# Substitutions in a minibinder against a zinc ribbon domain-containing protein

The target is a zinc ribbon domain-containing protein from Flavobacteriaceae.

Target sequence: MKELYPELIDYIFQYFWKYYSETERKAIDHNFGAVKFGKYPDNTHPKIDEVKKRFLTTDNEVLKLLENGYSEFIKNTAIRIFNEHGNELELNLCPKCEKIARTPKAKQCRFCGNDWH

Starting binder sequence: DEEEEYLNELDRLIARVGKKQSKERVMMMRVIVRMQLDTMSEDELRWIIVIWLNPEAIERDLKDSKNQ

The predicted pose of the binder on its target:
């Protein structure tokens, strides 16, 4: 019950964004800004500087969430959501093998091929 | 219903502009759009989608806005 497999981690992270903490939201923002705009030095362009200010942070509490990489952050976030809200989550589970579907609206299992239209 | 239609429209924009991007990058943009739905306007969201996928457009966009 407490162990999450990669497909469930991704499902929880993608579809339950409303359960993110404020610090987690800021970490997602920071990663987004860093991936695309981190390569531009300050004062390269006023609009790039504005976007960097909006998304990037120097808050050490936020940056600590990212210290082991974004993949670990996704995992830790999904685990927290599952531990704190797991009984509230509407998970689209295959009725045959009980593993997570690709999306909330999927009608076929990616693991066993069961189809439940 | 209006929110679902709005998200579908933004997802189509992400798919169109991100056609040559990795699935991971497209997924990242989808998460940002959903998370910022209440904090960014439609124009801001559309702009960040385009710029994130093609940051060279920032210079052209700024020049156009000054000239208009």
């Amino acid at each position: 019950m407490k162990e999450l497999y990669p497909e469930l981690i991704d499902y929880i992270f993608q579809y339950f964004w409303k359960y993110y903490s404020e610090t987690e939201r800021k970490a997602i923002d920071h990663n987004f800004g860093a991936v695309k705009f981190g390569k531009y030095p300050d004062n390269t362009h006023p609009k790039i500087d504005e976007v960097k200010k909006r998304f990037l942070t120097t808050d050490n509490e936020v940056l600590k969430l990212l210290e082991n990489g974004y993949s670990e952050f996704i995992k830790n976030t999904a685990i927290r959501i599952f531990n704190e809200h797991g009984n509230e989550l509407e998970l689209n589970l295959c009725p045959k093998c009980e593993k997570i579907a690709r999306t909330p609206k999927a009608k076929q299992c990616r693991f066993c091929g069961n189809d439940w239209h | 219903d209006e929110e679902e239609e709005y998200l579908n429209e933004l997802d189509r924009l992400i798919a169109r502009v991100g056609k040559k991007q990795s699935k991971e990058r497209v997924m990242m943009m989808r998460v940002i759009v959903r998370m910022q739905l209440d904090t960014m306007s439609e124009d801001e969201l559309r702009w960040i989608i385009v710029i994130w996928l093609n940051p060279e457009a920032i210079e052209r966009d700024l020049k156009d806005s000054k000239n208009q």

Every statement about binding rests on a prediction of the interface, so structures and outcomes are computed, not measured.

## Step 1: p.Ile48Leu

Binder Ile48, in helix 3, lies against target Phe32, Val51 and Phe55. With leucine, predicted affinity is higher, and the variant becomes the parent sequence. Leu48 meets target Phe32, Phe37 and Phe55, while binder Ile32 and Gln36 also reach Phe55. Moving the side-chain branch outward may suit this aromatic cluster.

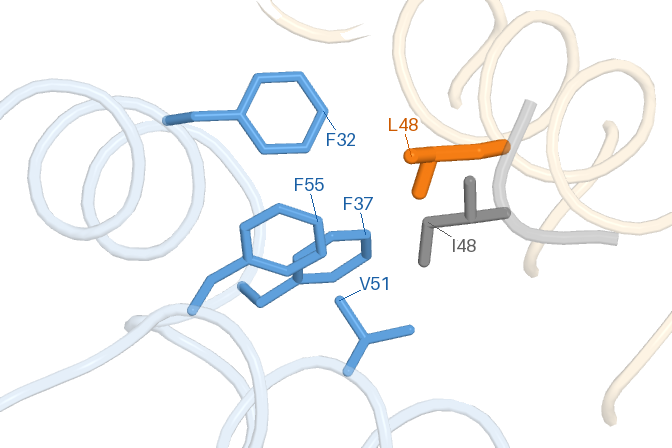
Binder p.Ile48Leu with target Phe32, Phe37, Val51 and Phe55; the old side chain is gray, the new one orange and target residues blue. Each close-up shows one of several predicted models, with close polar atoms joined by dashes; the text goes by what most predictions agree on, which may be fewer bonds.

## Step 2: p.Met29Arg

Binder Met29, in helix 2, touches target Phe32. Arginine scores far below the parent sequence and is discarded. No reliable bound arrangement emerges, possibly because a charge is poorly tolerated against this hydrophobic surface.

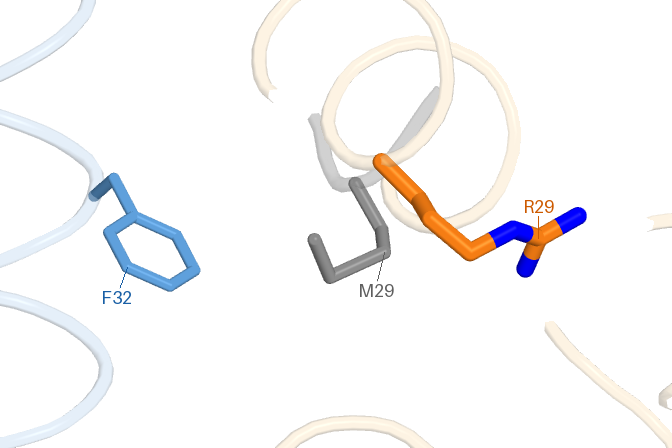
Binder p.Met29Arg beside target Phe32.

## Step 3: p.Trp52Gln

In helix 3, binder Trp52 covers target Phe32, Val35 and Lys36. Glutamine is predicted to weaken binding, so tryptophan stays. Gln52 keeps only Phe32, suggesting that this site needs a broader nonpolar face.

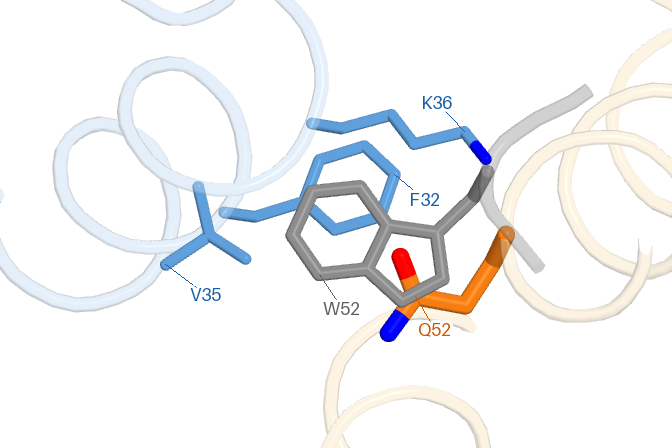
Binder p.Trp52Gln with target Phe32, Val35 and Lys36.

## Step 4: p.Met40Phe

Binder loop residue Met40 rests on target Arg54. The modelled interaction gets weaker with phenylalanine, which is not kept. Phe40 retains Arg54 and adds target Phe55, so its contacts do not explain the decline.

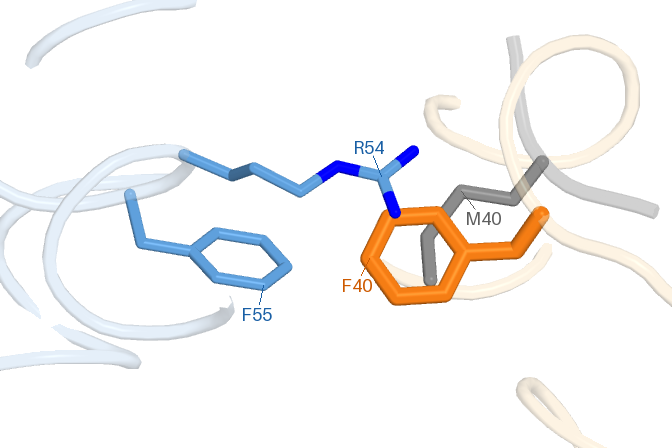
Binder p.Met40Phe near target Arg54 and Phe55.

## Step 5: p.Gln36Glu + p.Leu37Phe

Binder Gln36, in helix 2, hydrogen-bonds to target Asp29 and touches Phe55; binder loop residue Leu37 has no consistent partner. Predicted affinity is about the same, and the parent sequence stands. Glu36 forms a salt bridge with target Arg54, perhaps offset by repulsion from Asp29. The binder's new Phe37 finds no stable contact either.

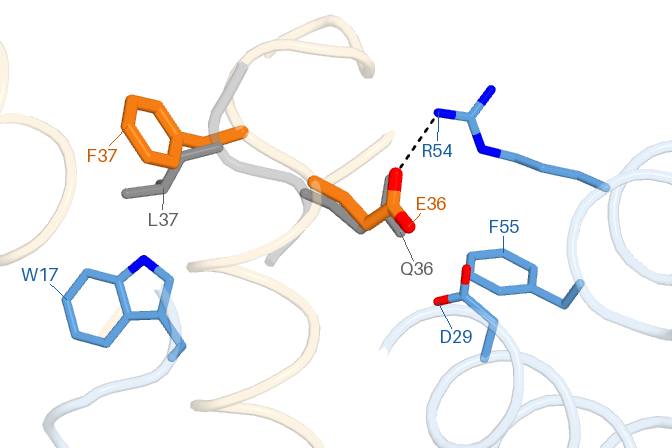
Binder p.Gln36Glu + p.Leu37Phe with target Trp17, Asp29, Arg54 and Phe55.

## Step 6: p.Arg30Ser + p.Arg34Val

In binder helix 2, Arg30 hydrogen-bonds to target Gln14 and Tyr15, and Arg34 lies on target Trp17. The pair is expected to reduce affinity sharply and is dropped. The binder cannot be placed reliably. Shortening both side chains may remove support for the helix, but their effects are not separated.

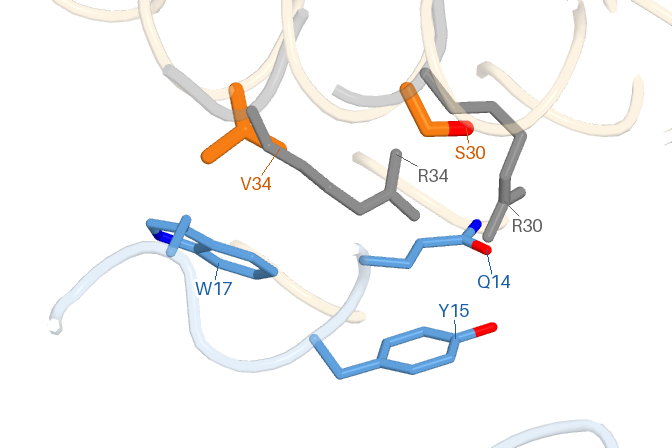
Binder p.Arg30Ser + p.Arg34Val with target Gln14, Tyr15 and Trp17.

## Step 7: p.Ser65Tyr

Binder Ser65, in helix 4, touches and hydrogen-bonds to target His45. Tyrosine is predicted to strengthen binding and is carried forward. It loses the hydrogen bond but spans target His45 and Pro46, so wider coverage by the ring probably outweighs that loss.

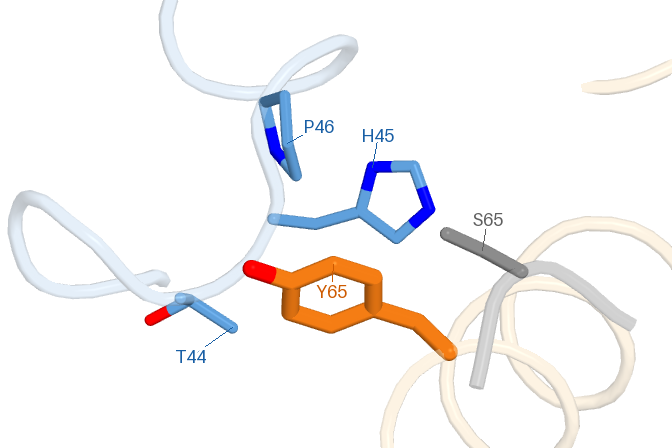
Binder p.Ser65Tyr beside target Thr44, His45 and Pro46.

## Step 8: p.Glu59Gln

Binder Glu59, in helix 4, grazes target Tyr40. Glutamine scores about level with the parent sequence and is not adopted. It hydrogen-bonds to Tyr40, which may merely replace a bond to water.

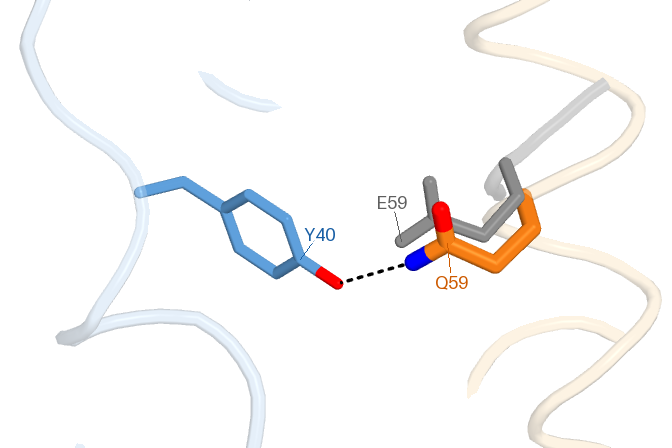
Binder p.Glu59Gln near target Tyr40.

## Step 9: p.Met28Gln

In helix 2, binder Met28 contacts target Phe32 and Tyr70. Glutamine leaves predicted affinity essentially unchanged, and methionine remains. Gln28 keeps only Tyr70, suggesting that contact with Phe32 from this position is dispensable.

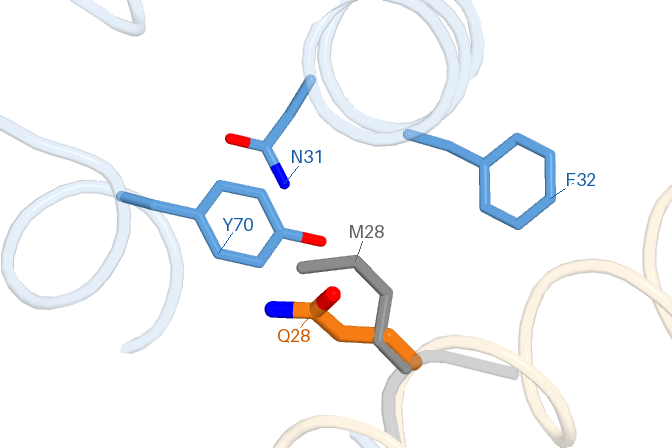
Binder p.Met28Gln with target Asn31, Phe32 and Tyr70.

## Step 10: p.Trp52Phe

In the current parent sequence, binder Trp52 meets target Phe32, Lys36 and Phe37. Phenylalanine is expected to enhance affinity and is retained. Phe52 covers target Phe32, Val35 and Lys36, and binder Arg25 and Met28 now reach Val35 too. The smaller ring may fit more closely while preserving the nonpolar face that glutamine lacks.

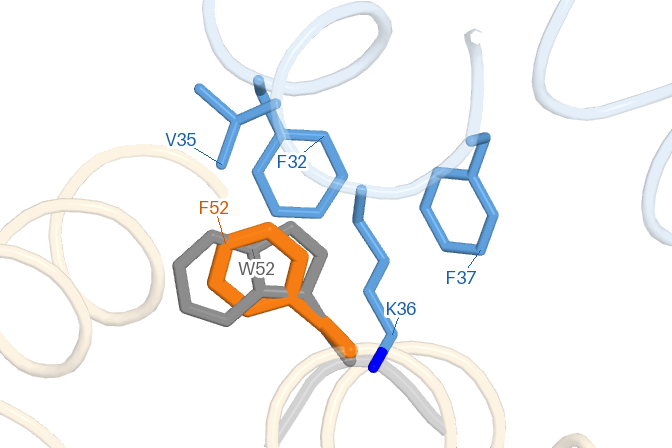
Binder p.Trp52Phe with target Phe32, Val35, Lys36 and Phe37.

## Step 11: p.Gln36His

Binder Gln36 still hydrogen-bonds to target Asp29 and leans on Phe55. The modelled interaction hardly changes with histidine, so glutamine stays. His36 reproduces both contacts, which probably explains the tie.

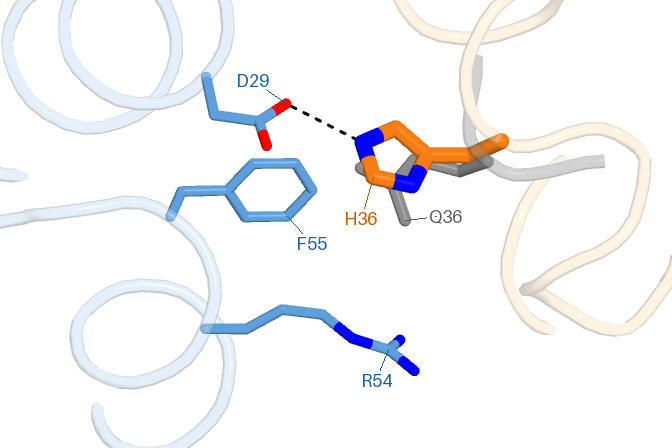
Binder p.Gln36His with target Asp29, Arg54 and Phe55.

## Step 12: p.Arg34Ile

Binder Arg34 lies along target Trp17. Isoleucine gives similar predicted affinity and is not carried forward. Ile34 keeps that contact, so the charge seems unnecessary. This hints at a role for binder Arg30 in step 6, although neither substitution there is tested alone.

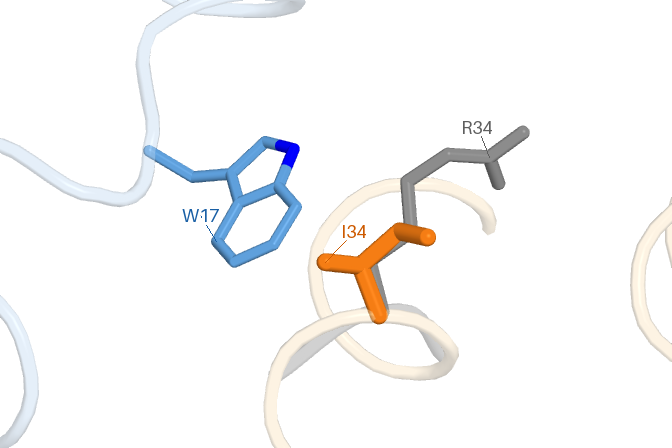
Binder p.Arg34Ile beside target Trp17.

## Step 13: p.Asp61Asn

Binder Asp61, in helix 4, only brushes target His45. Asparagine scores on a par with the parent sequence, which is kept. The contact remains marginal, so the charge probably matters little.

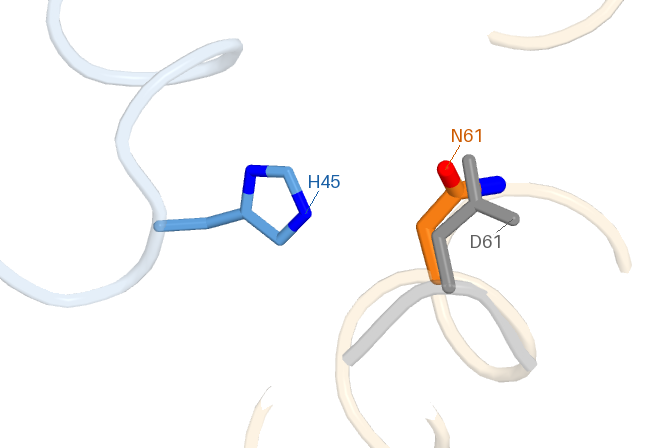
Binder p.Asp61Asn near target His45.

## Step 14: p.Ile32Phe + p.Tyr65Ser

Binder Ile32, in helix 2, sits against target Phe32 and Phe55, while binder Tyr65 covers target His45 and Pro46. Predicted affinity is much lower, and the pair is rejected. The new ring adds target Asp29, but binder Leu48 loses target Phe32 and Val51, which suggests crowding. Ser65 regains its hydrogen bond to His45 and gives up Pro46. Given step 7, this reversal probably accounts for some of the drop.

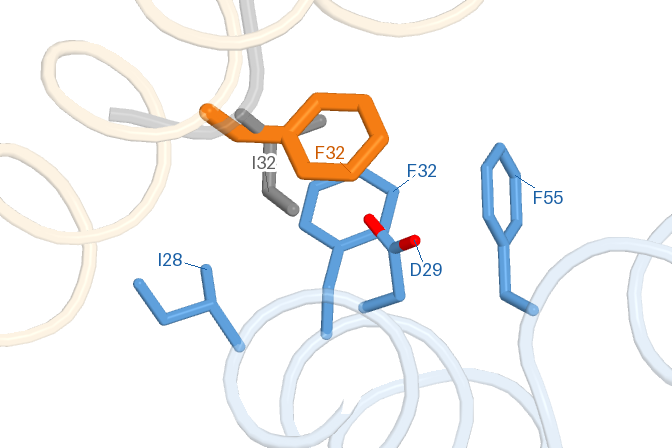
Binder p.Ile32Phe with target Ile28, Asp29, Phe32 and Phe55.

## Step 15: p.Ile51Ser + p.Leu62Ile

Binder Ile51, in helix 3, touches target Phe37; binder Leu62, in helix 4, meets target Tyr40, His45 and Ile48. The variant scores above the parent sequence and replaces it. Ser51 keeps Phe37, Ile62 trades target His45 for Thr44, and binder Trp47 shifts from target Val51 to Phe37. Repacking along both helices may help, but neither substitution can be credited alone.

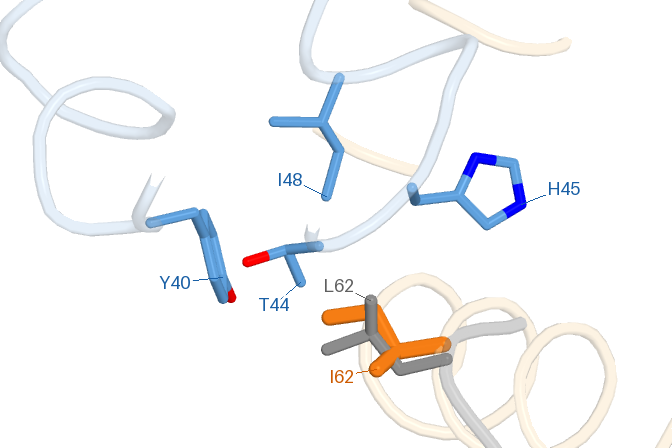
Binder p.Leu62Ile with target Tyr40, Thr44, His45 and Ile48.

## Step 16: p.Glu44Gln

Binder Glu44, in helix 3, lies near the similarly charged target Glu50. Glutamine has little effect on predicted binding and is not kept. Gln44 hydrogen-bonds to Glu50, but a backbone hydrogen bond between binder Met35 and target Arg25 disappears, possibly cancelling the benefit.

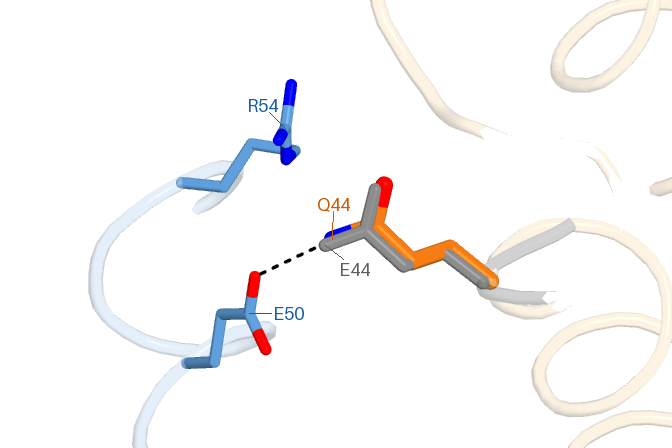
Binder p.Glu44Gln near target Glu50 and Arg54.

## Step 17: p.Ile32Val + p.Glu59Trp

Binder Ile32 contacts target Phe32 and Phe55, and binder Glu59 now hydrogen-bonds to target Tyr40. The modelled interaction is about as strong with both substitutions, and the parent sequence stands. Val32 keeps both aromatic partners, while Trp59 only skims Tyr40. A smaller aliphatic residue apparently suffices at position 32, and the hydrogen bond seems to add little.

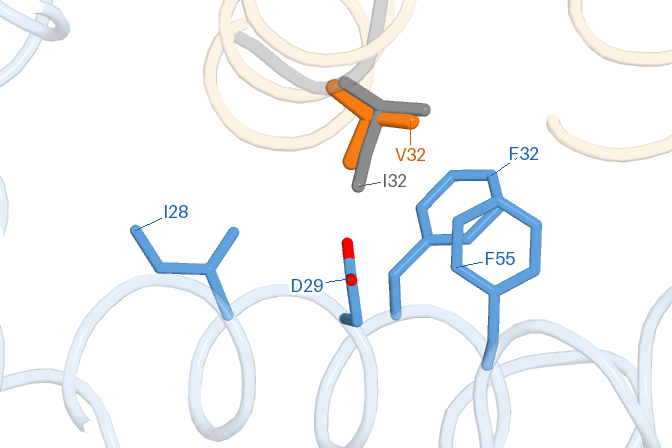
Binder p.Ile32Val with target Ile28, Asp29, Phe32 and Phe55.

## Final design: p.Ile48Leu + p.Ile51Ser + p.Trp52Phe + p.Leu62Ile + p.Ser65Tyr

The variant from step 15 is the best overall, with a confidently modelled interface and far higher predicted affinity than the starting binder.

Final binder sequence: DEEEEYLNELDRLIARVGKKQSKERVMMMRVIVRMQLDTMSEDELRWLIVSFLNPEAIERDIKDYKNQ

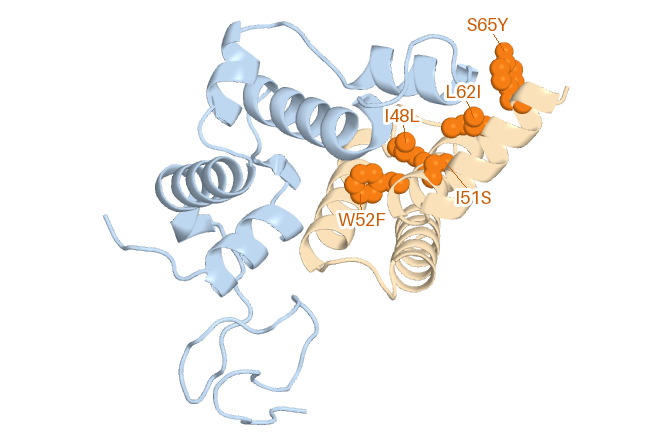
The final complex, with the target pale blue, the binder pale orange and side chains that differ from the start as orange spheres.

## What the predictions favor

The predictions favor well-fitted hydrophobic side chains around target Phe32, Val35, Phe37 and Phe55. On the binder, this means methionine at 29, a compact aliphatic residue at 32, leucine at 48 and phenylalanine at 52. Binder Tyr65 extends the interface over target His45 and Pro46, and binder Ser51 and Ile62 are favored as a pair.

Binder positions 28, 34, 36, 44, 59 and 61 each tolerate a replacement, and new hydrogen bonds from 44 or 59 bring no predicted gain. The predictions argue against arginine at 29, phenylalanine at 40 and glutamine at 52, and against the combinations p.Arg30Ser + p.Arg34Val and p.Ile32Phe + p.Tyr65Ser.